# Substitutions in an antibody Fv against Acinetobacter TnpB

The surface this antibody covers is a short helix, the loops on either side of it and part of the neighboring strands. It belongs to TnpB, an IS66 family insertion sequence accessory protein from Acinetobacter.

Target sequence: MIRIDEIWLSTQPMDMRAGMDTAMAQVVRAFGYIKPHCAYLFCNKRGHRMKVLVHDGLGIWLCARRLEQGKFHWA

Starting Fv: VH: EVQLVESGGGLVQPGRSLRLSCTASGFTLIGYLMSWVRQAPGKGLEWVAEISKNYYTAHTEYAESVKGRFTISRDDSKSIVYLQMNSLRTEDTALYYCTRLQFPTTDSNDMFTLTQDVWGKGTTVTVSS VL: DIQMTQSPSSVSASVGDRVTITCRASQSSRPVRNWYQQKPGKAPKLLIYAAERLASGVPSRFSGSGSGTDFTLTISSLQPEDFASYFCQQFSWNTVTFGGGTKVEME

Co-folded model of the target and the binder:
Amino acid sequence: MIRIDEIWLSTQPMDMRAGMDTAMAQVVRAFGYIKPHCAYLFCNKRGHRMKVLVHDGLGIWLCARRLEQGKFHWA
Amino acid sequence: EVQLVESGGGLVQPGRSLRLSCTASGFTLIGYLMSWVRQAPGKGLEWVAEISKNYYTAHTEYAESVKGRFTISRDDSKSIVYLQMNSLRTEDTALYYCTRLQFPTTDSNDMFTLTQDVWGKGTTVTVSS
Amino acid sequence: DIQMTQSPSSVSASVGDRVTITCRASQSSRPVRNWYQQKPGKAPKLLIYAAERLASGVPSRFSGSGSGTDFTLTISSLQPEDFASYFCQQFSWNTVTFGGGTKVEME
Repeated sequence: MIRIDEIWLSTQPMDMRAGMDTAMAQVVRAFGYIKPHCAYLFCNKRGHRMKVLVHDGLGIWLCARRLEQGKFHWA
Repeated sequence: EVQLVESGGGLVQPGRSLRLSCTASGFTLIGYLMSWVRQAPGKGLEWVAEISKNYYTAHTEYAESVKGRFTISRDDSKSIVYLQMNSLRTEDTALYYCTRLQFPTTDSNDMFTLTQDVWGKGTTVTVSS
Repeated sequence: DIQMTQSPSSVSASVGDRVTITCRASQSSRPVRNWYQQKPGKAPKLLIYAAERLASGVPSRFSGSGSGTDFTLTISSLQPEDFASYFCQQFSWNTVTFGGGTKVEME
């Protein structure tokens, strides 16, 4: 079970072609660091794709999600 | 031994172009974020450009002072990072460093941050009439 | 967009002195807070990362601290090899900013 203590949402869009190191750099630039047990959420400009970067205390996950219809309601 | 060696600097007139090369050795360039930082004579450090590797493309960022004139690129098979500098100005006169970015990591519950952990010795670009 | 103000721009000091260098960012954010040392004719070298953590091989007389827009580098007892220039660094969304530098020179 992955424990998530905090969820952070970026107001800056991310290019969905971003790989692990690009996404990690963008998290650090947006939030200062990547903390253990935190999830970091990014959306593209169009609002139909998102990435979630999670530090689970042992490593980093980068997850991608796409809406087939509609848009994410992003801040 | 991890090493970055810059080349391609020289004396050029304003409005001309120059291409810098950064040859990496002692590590596999693919997968690393790389950057150019410059230092005008007697001045401080100024970030210029950054490049990362996506699967099939590169993500690039530029300082506002060089955007539209400079292009960072990489050839991971040759272990080289490039800086194409067009429309050079006297203000671009500087020592140009190639740097590697690193995420300090441990296998414990530590946070990741971002540093520039390896620097070359630089190559000098002088733009004057 | 983010401006970094580093002070002082220079300091004359003697071996054994306590030296404090301050960086102030124009915006409150969660910046990466690194410090670099540059000796004359050499490339910069990472000194402190994450505001307070010493890079490998850095003596314990160096320390960093700070929060919000302000962060500091302190040399508790200046040694002959510490006469150098020091630069703070911050990352923002799409740019990297260095402080203007502080030259620490022999009095």

Every structure here is predicted, and every binding outcome is inferred from those models, not measured. Antibody residues are labeled heavy or light and numbered sequentially along each chain. The baseline is the best design so far.

## Round 1: heavy Glu50 to Tyr, heavy Phe103 to Arg

Predicted binding is weaker with heavy Tyr50 and Arg103, so the starting design stays. Heavy Glu50 originally forms a salt bridge with target Arg29, while heavy Phe103 in CDR-H3 rests against target Met24 and Ala25. The variant cannot be placed reliably, but losing a charge pair and putting a charge on a nonpolar patch are both plausible costs.

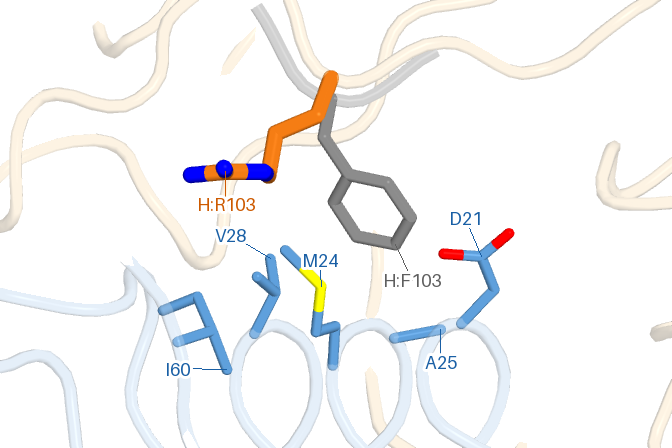
Heavy Phe103 to Arg, overlaid on the earlier pose, with the old side chain gray, the new one orange and target residues including Met24 and Ala25 blue. The close-ups each come from a single predicted structure, whose polar contacts are dashed; the description keeps to bonds found in a majority of the models.

## Round 2: heavy Asn54 to Glu, light Trp93 to Pro

This pair is computed to be favorable, and both substitutions enter the baseline. Light Trp93 in CDR-L3 spreads across target Gln12, Pro13, Gln26, Ala30 and Phe42, whereas proline keeps only Gln12. Heavy Asn54 grazes the target around Arg17, and its replacement finds no consistent partner. These contacts don't explain the gain, though proline may help by stiffening its loop.

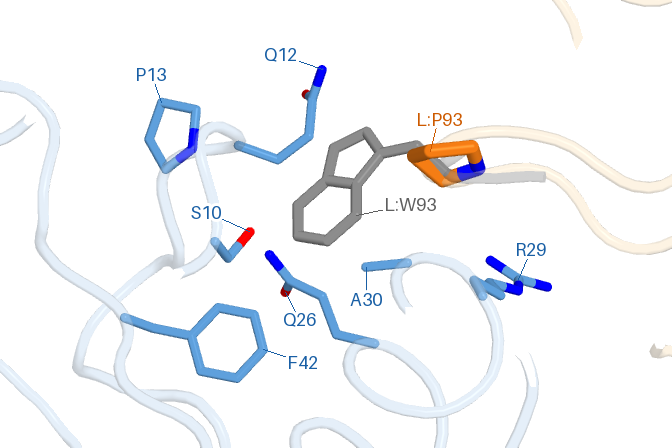
Light Trp93 to Pro beside target Gln12, Pro13, Gln26, Ala30 and Phe42.

## Round 3: heavy Asn109 to Tyr, heavy Leu114 to Trp

The modelled interaction gets much weaker with these two CDR-H3 substitutions, and neither is kept. In the baseline, heavy Asn109 only brushes target Pro36, and heavy Leu114 sits against Val28 on the target helix. The variant has no dependable pose. Tryptophan may be too bulky beside the helix, but the tyrosine could also contribute.

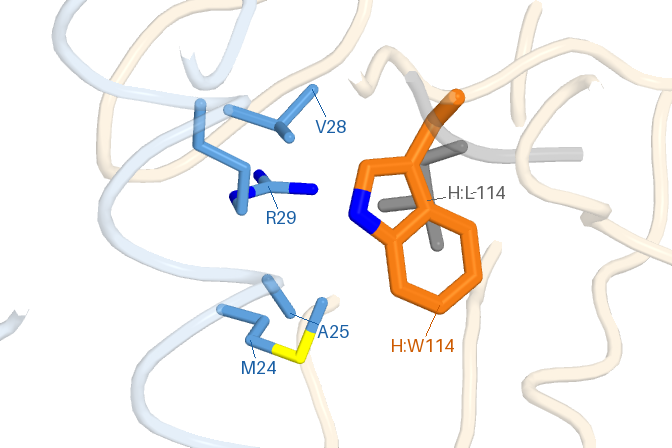
Heavy Leu114 to Trp with target Met24, Ala25, Val28 and Arg29.

## Round 4: heavy Thr113 to Val, light Arg30 to Thr

Heavy Val113 and light Thr30 leave predicted binding about the same, so the baseline stands. The valine meets target Tyr33, where the original threonine only skims Val28 and Gly32. Light Thr30 retains the arginine's contact with target Phe31 but drops its hydrogen bond to the Ala30 backbone. The changes may offset each other, or both may matter little.

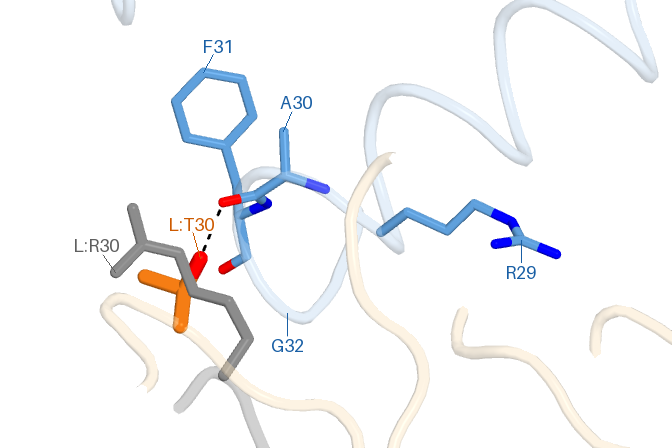
Light Arg30 to Thr near target Ala30 and Phe31.

## Round 5: heavy Asp110 to Asn, heavy Phe112 to Ile

With heavy Asn110 and Ile112, predicted binding is stronger, and both carry forward. Asparagine keeps the backbone hydrogen bond to target His55 and adds a bond to the Gly57 backbone, plausibly because its amide can donate where aspartate cannot.

Like phenylalanine, isoleucine occupies the largely hydrophobic pocket of target Met24, Ile34, His55 and Ile60, and pairs backbone to backbone with Ile34. Its branched shape may fit better, but the two effects cannot be separated.

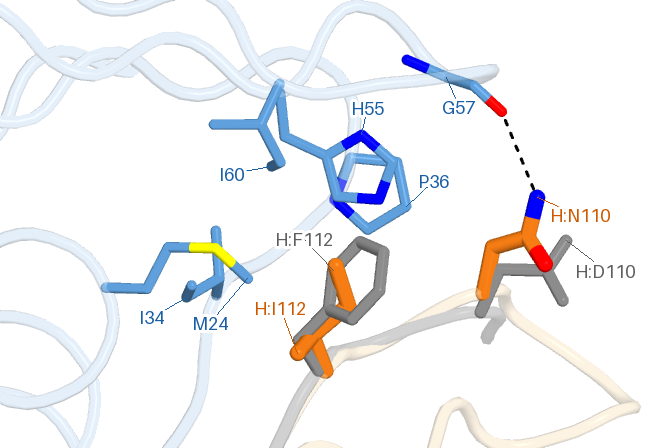
Heavy Phe112 to Ile and Asp110 to Asn among target Met24, Ile34, His55, Gly57 and Ile60.

## Round 6: heavy Asn110 to Asp, heavy Met111 to Ala

This combination is computed to be roughly neutral and is not adopted. Aspartate gives up the bond to target Gly57, while alanine still touches target Tyr33 and Lys35, as methionine does. Elsewhere, light Arg30 gains a backbone hydrogen bond with target Gly32, and heavy Leu114 leaves target Ala25. Neither the Gly57 bond nor methionine's length appears essential.

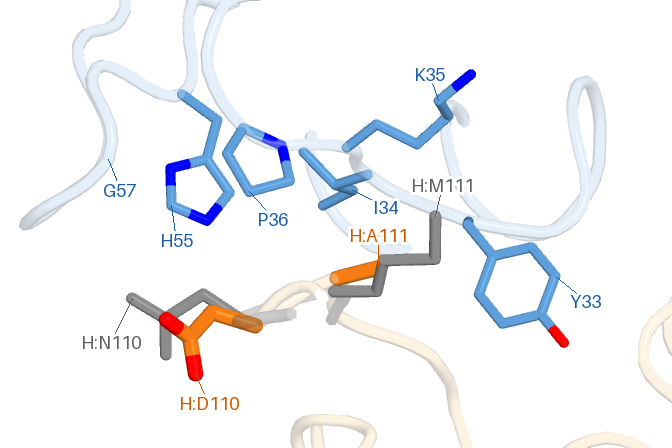
Heavy Met111 to Ala and Asn110 to Asp with target Tyr33, Lys35, His55 and Gly57.

## Round 7: heavy Phe103 to Asn, heavy Leu114 to Trp

Predicted binding is far weaker for heavy Asn103 with Trp114, and the baseline holds. Beforehand, heavy Phe103 covers target Asp21, Met24 and Ala25, and heavy Leu114 continues along Ala25 and Val28. Afterward, no placement is trustworthy. Tryptophan is again suspect, although trading an aromatic ring for a small polar amide could be costly by itself.

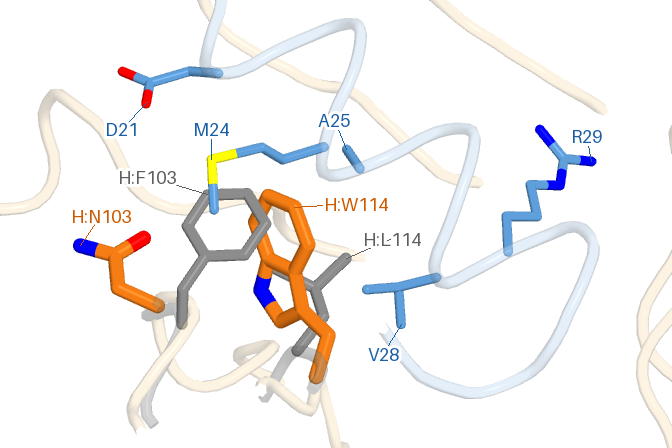
Heavy Leu114 to Trp and Phe103 to Asn along target Asp21, Met24, Ala25 and Val28.

## Round 8: heavy Asn110 to Asp, light Arg33 to Val

The modelled interaction is essentially unchanged by this pair, which is set aside. Heavy Asp110 again lacks the bond to target Gly57. Light Arg33 in CDR-L1 has only a glancing contact with target Tyr33, and valine has no lasting one. Nearby, light Pro31, Val32 and Ser92 pick up target Tyr33, Gly32 and Arg29 respectively, so added contacts need not mean a net gain.

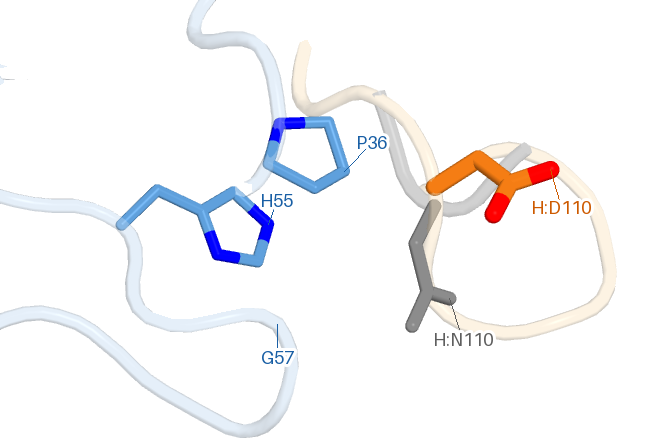
Heavy Asn110 to Asp near target Pro36, His55 and Gly57.

## Round 9: heavy Leu33 to Phe, heavy Met111 to Gly

Together, heavy Phe33 and Gly111 are computed to be strongly unfavorable and are dropped. In CDR-H1, phenylalanine extends leucine's contact with target Asp21 to Thr22 and Ala25, but heavy Phe103 loses Asp21 and heavy Leu114 loses Ala25. Glycine gives up methionine's hold on target Tyr33 and Lys35, which alanine preserves in round 6. The ring may crowd CDR-H3, glycine may loosen it, or both.

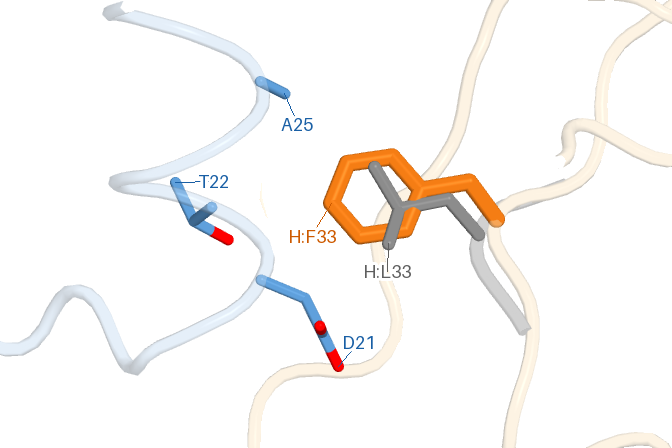
Heavy Leu33 to Phe beside target Asp21, Thr22 and Ala25.

## Round 10: heavy Glu54 to Thr, heavy Ile112 to Val

Heavy Thr54 and Val112 make the modelled interaction weaker, so neither stays. In the current baseline, heavy Glu54 touches target Ala18 and hydrogen bonds to Thr22 and the Gly19 backbone; threonine hardly reaches that loop. Heavy Val112 keeps target Ile34 but loses Met24, His55 and Ile60. Both replacements may simply be too short.

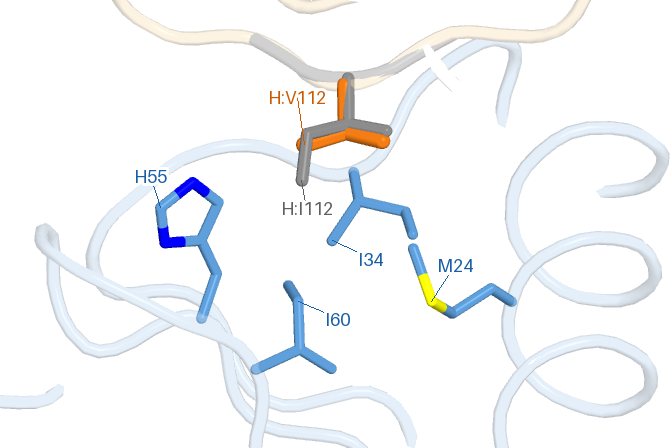
Heavy Ile112 to Val with target Met24, Ile34, His55 and Ile60.

## Round 11: heavy Ile112 to Thr, heavy Leu114 to Thr

With threonine at both positions, predicted binding is much weaker, and the baseline is retained. The original residues supply nonpolar contact to the target's Ile34 pocket and to its helix at Ala25 and Val28. The variant's pose is too uncertain to read, but smaller side chains bearing hydroxyls probably suit these greasy surfaces poorly.

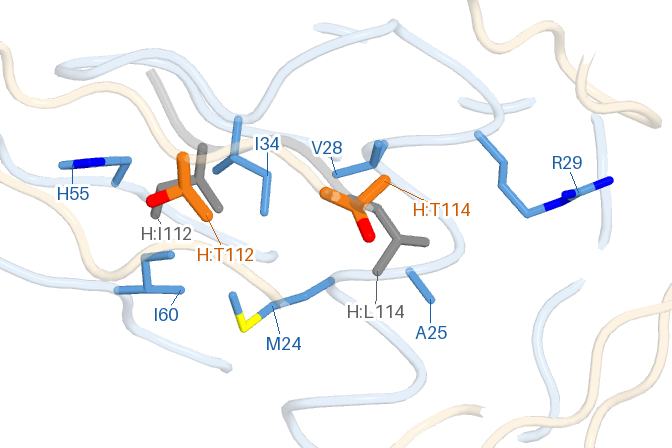
Heavy Ile112 to Thr and Leu114 to Thr with target Met24, Ala25, Val28, Ile34 and Ile60.

## Round 12: heavy Phe103 to Tyr, light Phe91 to Ile

This pairing is computed to be highly unfavorable and is discarded. Heavy Tyr103 still lies on target Met24 and Ala25, reaches Val28 and hydrogen bonds to the backbone of Asp21 and Ala25. Light Ile91 contacts target Arg29, as phenylalanine does. Although heavy Leu114 loses target Ala25, the contacts don't account for so large a drop. Burying a hydroxyl or removing a ring beside arginine might.

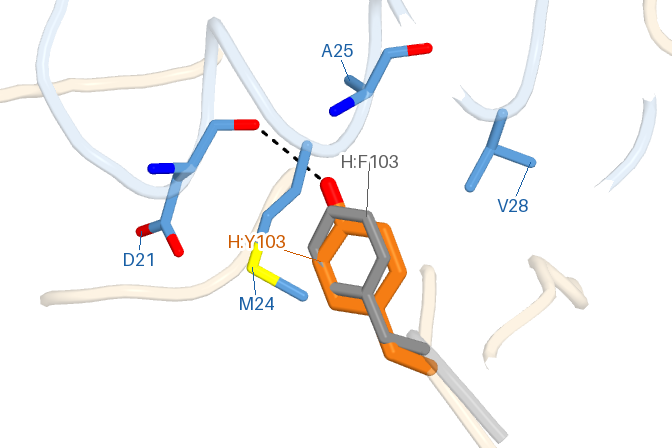
Heavy Phe103 to Tyr against target Asp21, Met24, Ala25 and Val28.

## Round 13: heavy Ile112 to Phe, light Thr95 to Asp

Predicted binding is weaker when heavy Phe112 returns alongside light Asp95, so the baseline remains. Phenylalanine meets the same pocket residues as isoleucine, while heavy Leu114 slips off target Ala25. Light Thr95 has no stable partner here, and aspartate only grazes target Arg29, without a salt bridge. The result fits a preference for isoleucine, as round 5 does, though the added charge could be responsible.

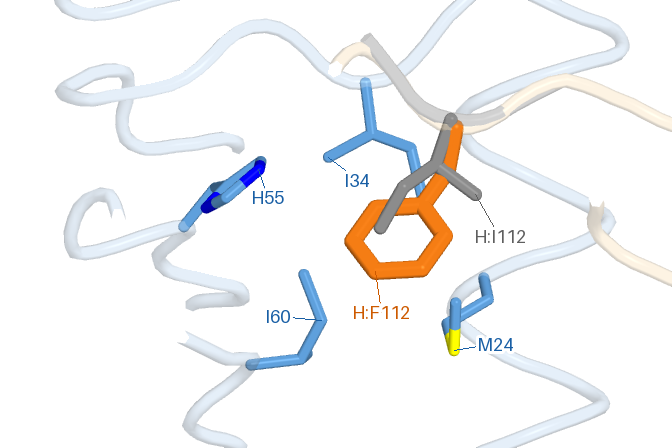
Heavy Ile112 to Phe among target Met24, Ile34, His55 and Ile60.

## Round 14: heavy His59 to Leu, light Arg33 to Val

The modelled interaction gets stronger with heavy Leu59 and light Val33, and both join the baseline. In CDR-H2, histidine leans on target Thr22, whereas leucine lies along Asp15, Arg17 and Ala18, presumably against their nonpolar portions. Light Val33 loses arginine's faint contact with target Tyr33, but light Val32 gains Gly32 and Tyr33, and light Ser92 bonds to target Arg29. Since light Val33 brings no net gain in round 8, leucine is the likelier contributor, though neither is tested alone.

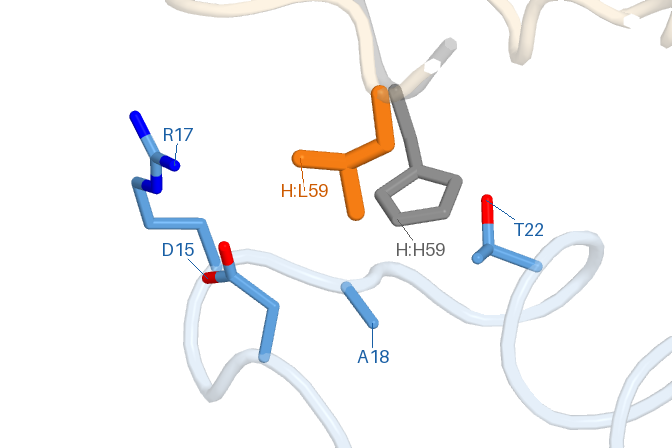
Heavy His59 to Leu with target Asp15, Arg17, Ala18 and Thr22.

## Round 15: heavy Ser52 to Phe, light Arg30 to Asn

Heavy Phe52 with light Asn30 is computed to be unfavorable and is not kept. Serine scarcely meets target Thr22, while phenylalanine presses on Asp21 and Thr22. Light Asn30 loses arginine's hydrogen bond to the target Arg29 backbone and only skims that region. Either the lost bond or the added bulk could be the cause.

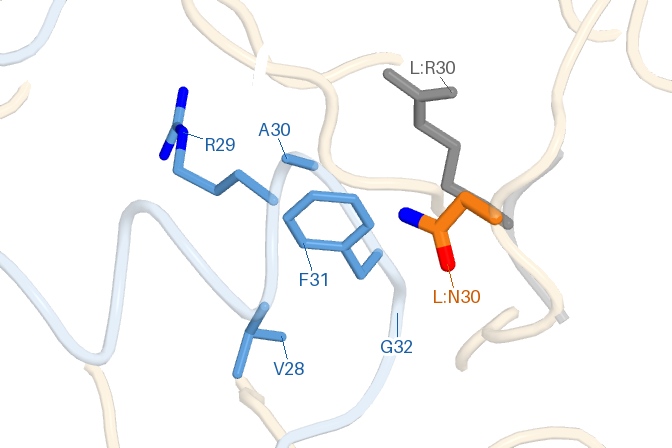
Light Arg30 to Asn near target Val28, Arg29, Phe31 and Gly32.

## The resulting design

The best design comes from round 14 and carries heavy Glu54, Leu59, Asn110 and Ile112 with light Val33 and Pro93. Its predicted binding is far stronger than the start's, and its interface is modelled with moderate confidence.

Final Fv: VH: EVQLVESGGGLVQPGRSLRLSCTASGFTLIGYLMSWVRQAPGKGLEWVAEISKEYYTALTEYAESVKGRFTISRDDSKSIVYLQMNSLRTEDTALYYCTRLQFPTTDSNNMITLTQDVWGKGTTVTVSS VL: DIQMTQSPSSVSASVGDRVTITCRASQSSRPVVNWYQQKPGKAPKLLIYAAERLASGVPSRFSGSGSGTDFTLTISSLQPEDFASYFCQQFSPNTVTFGGGTKVEME

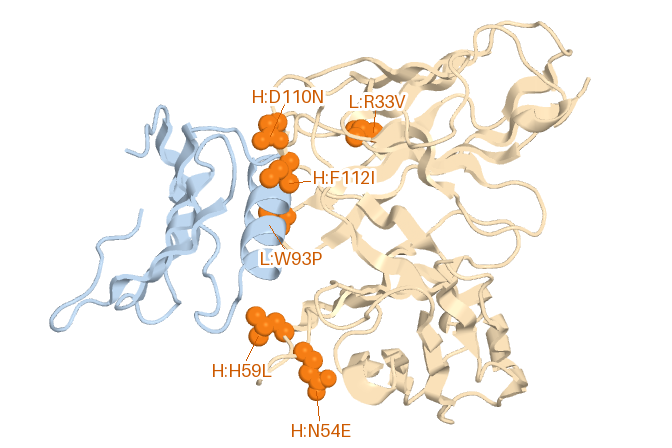
The whole final complex, with the target pale blue, the antibody pale orange and side chains that differ from the start as orange spheres.

## What this target wants from a binder

Because substitutions come in pairs, preferences at single positions are inferences. The predictions favor a hydrophobic CDR-H3: heavy Ile112 in the target pocket of Met24, Ile34, His55 and Ile60, with heavy Phe103 and Leu114 along the helix. Heavy position 111 accepts methionine or alanine, and 110 asparagine or aspartate.

Around that core, they favor heavy Leu59 against the target's Arg17 loop, and keeping target Arg29 surrounded by acidic heavy Glu50, aromatic light Phe91 and the backbone of a CDR-L3 bearing Pro93.

They disfavor variants with polar or charged groups at heavy 103, smaller residues at heavy 112, tryptophan or threonine at heavy 114, glycine at heavy 111, or phenylalanine at heavy 33 or 52, even where the new side chain touches more of the target.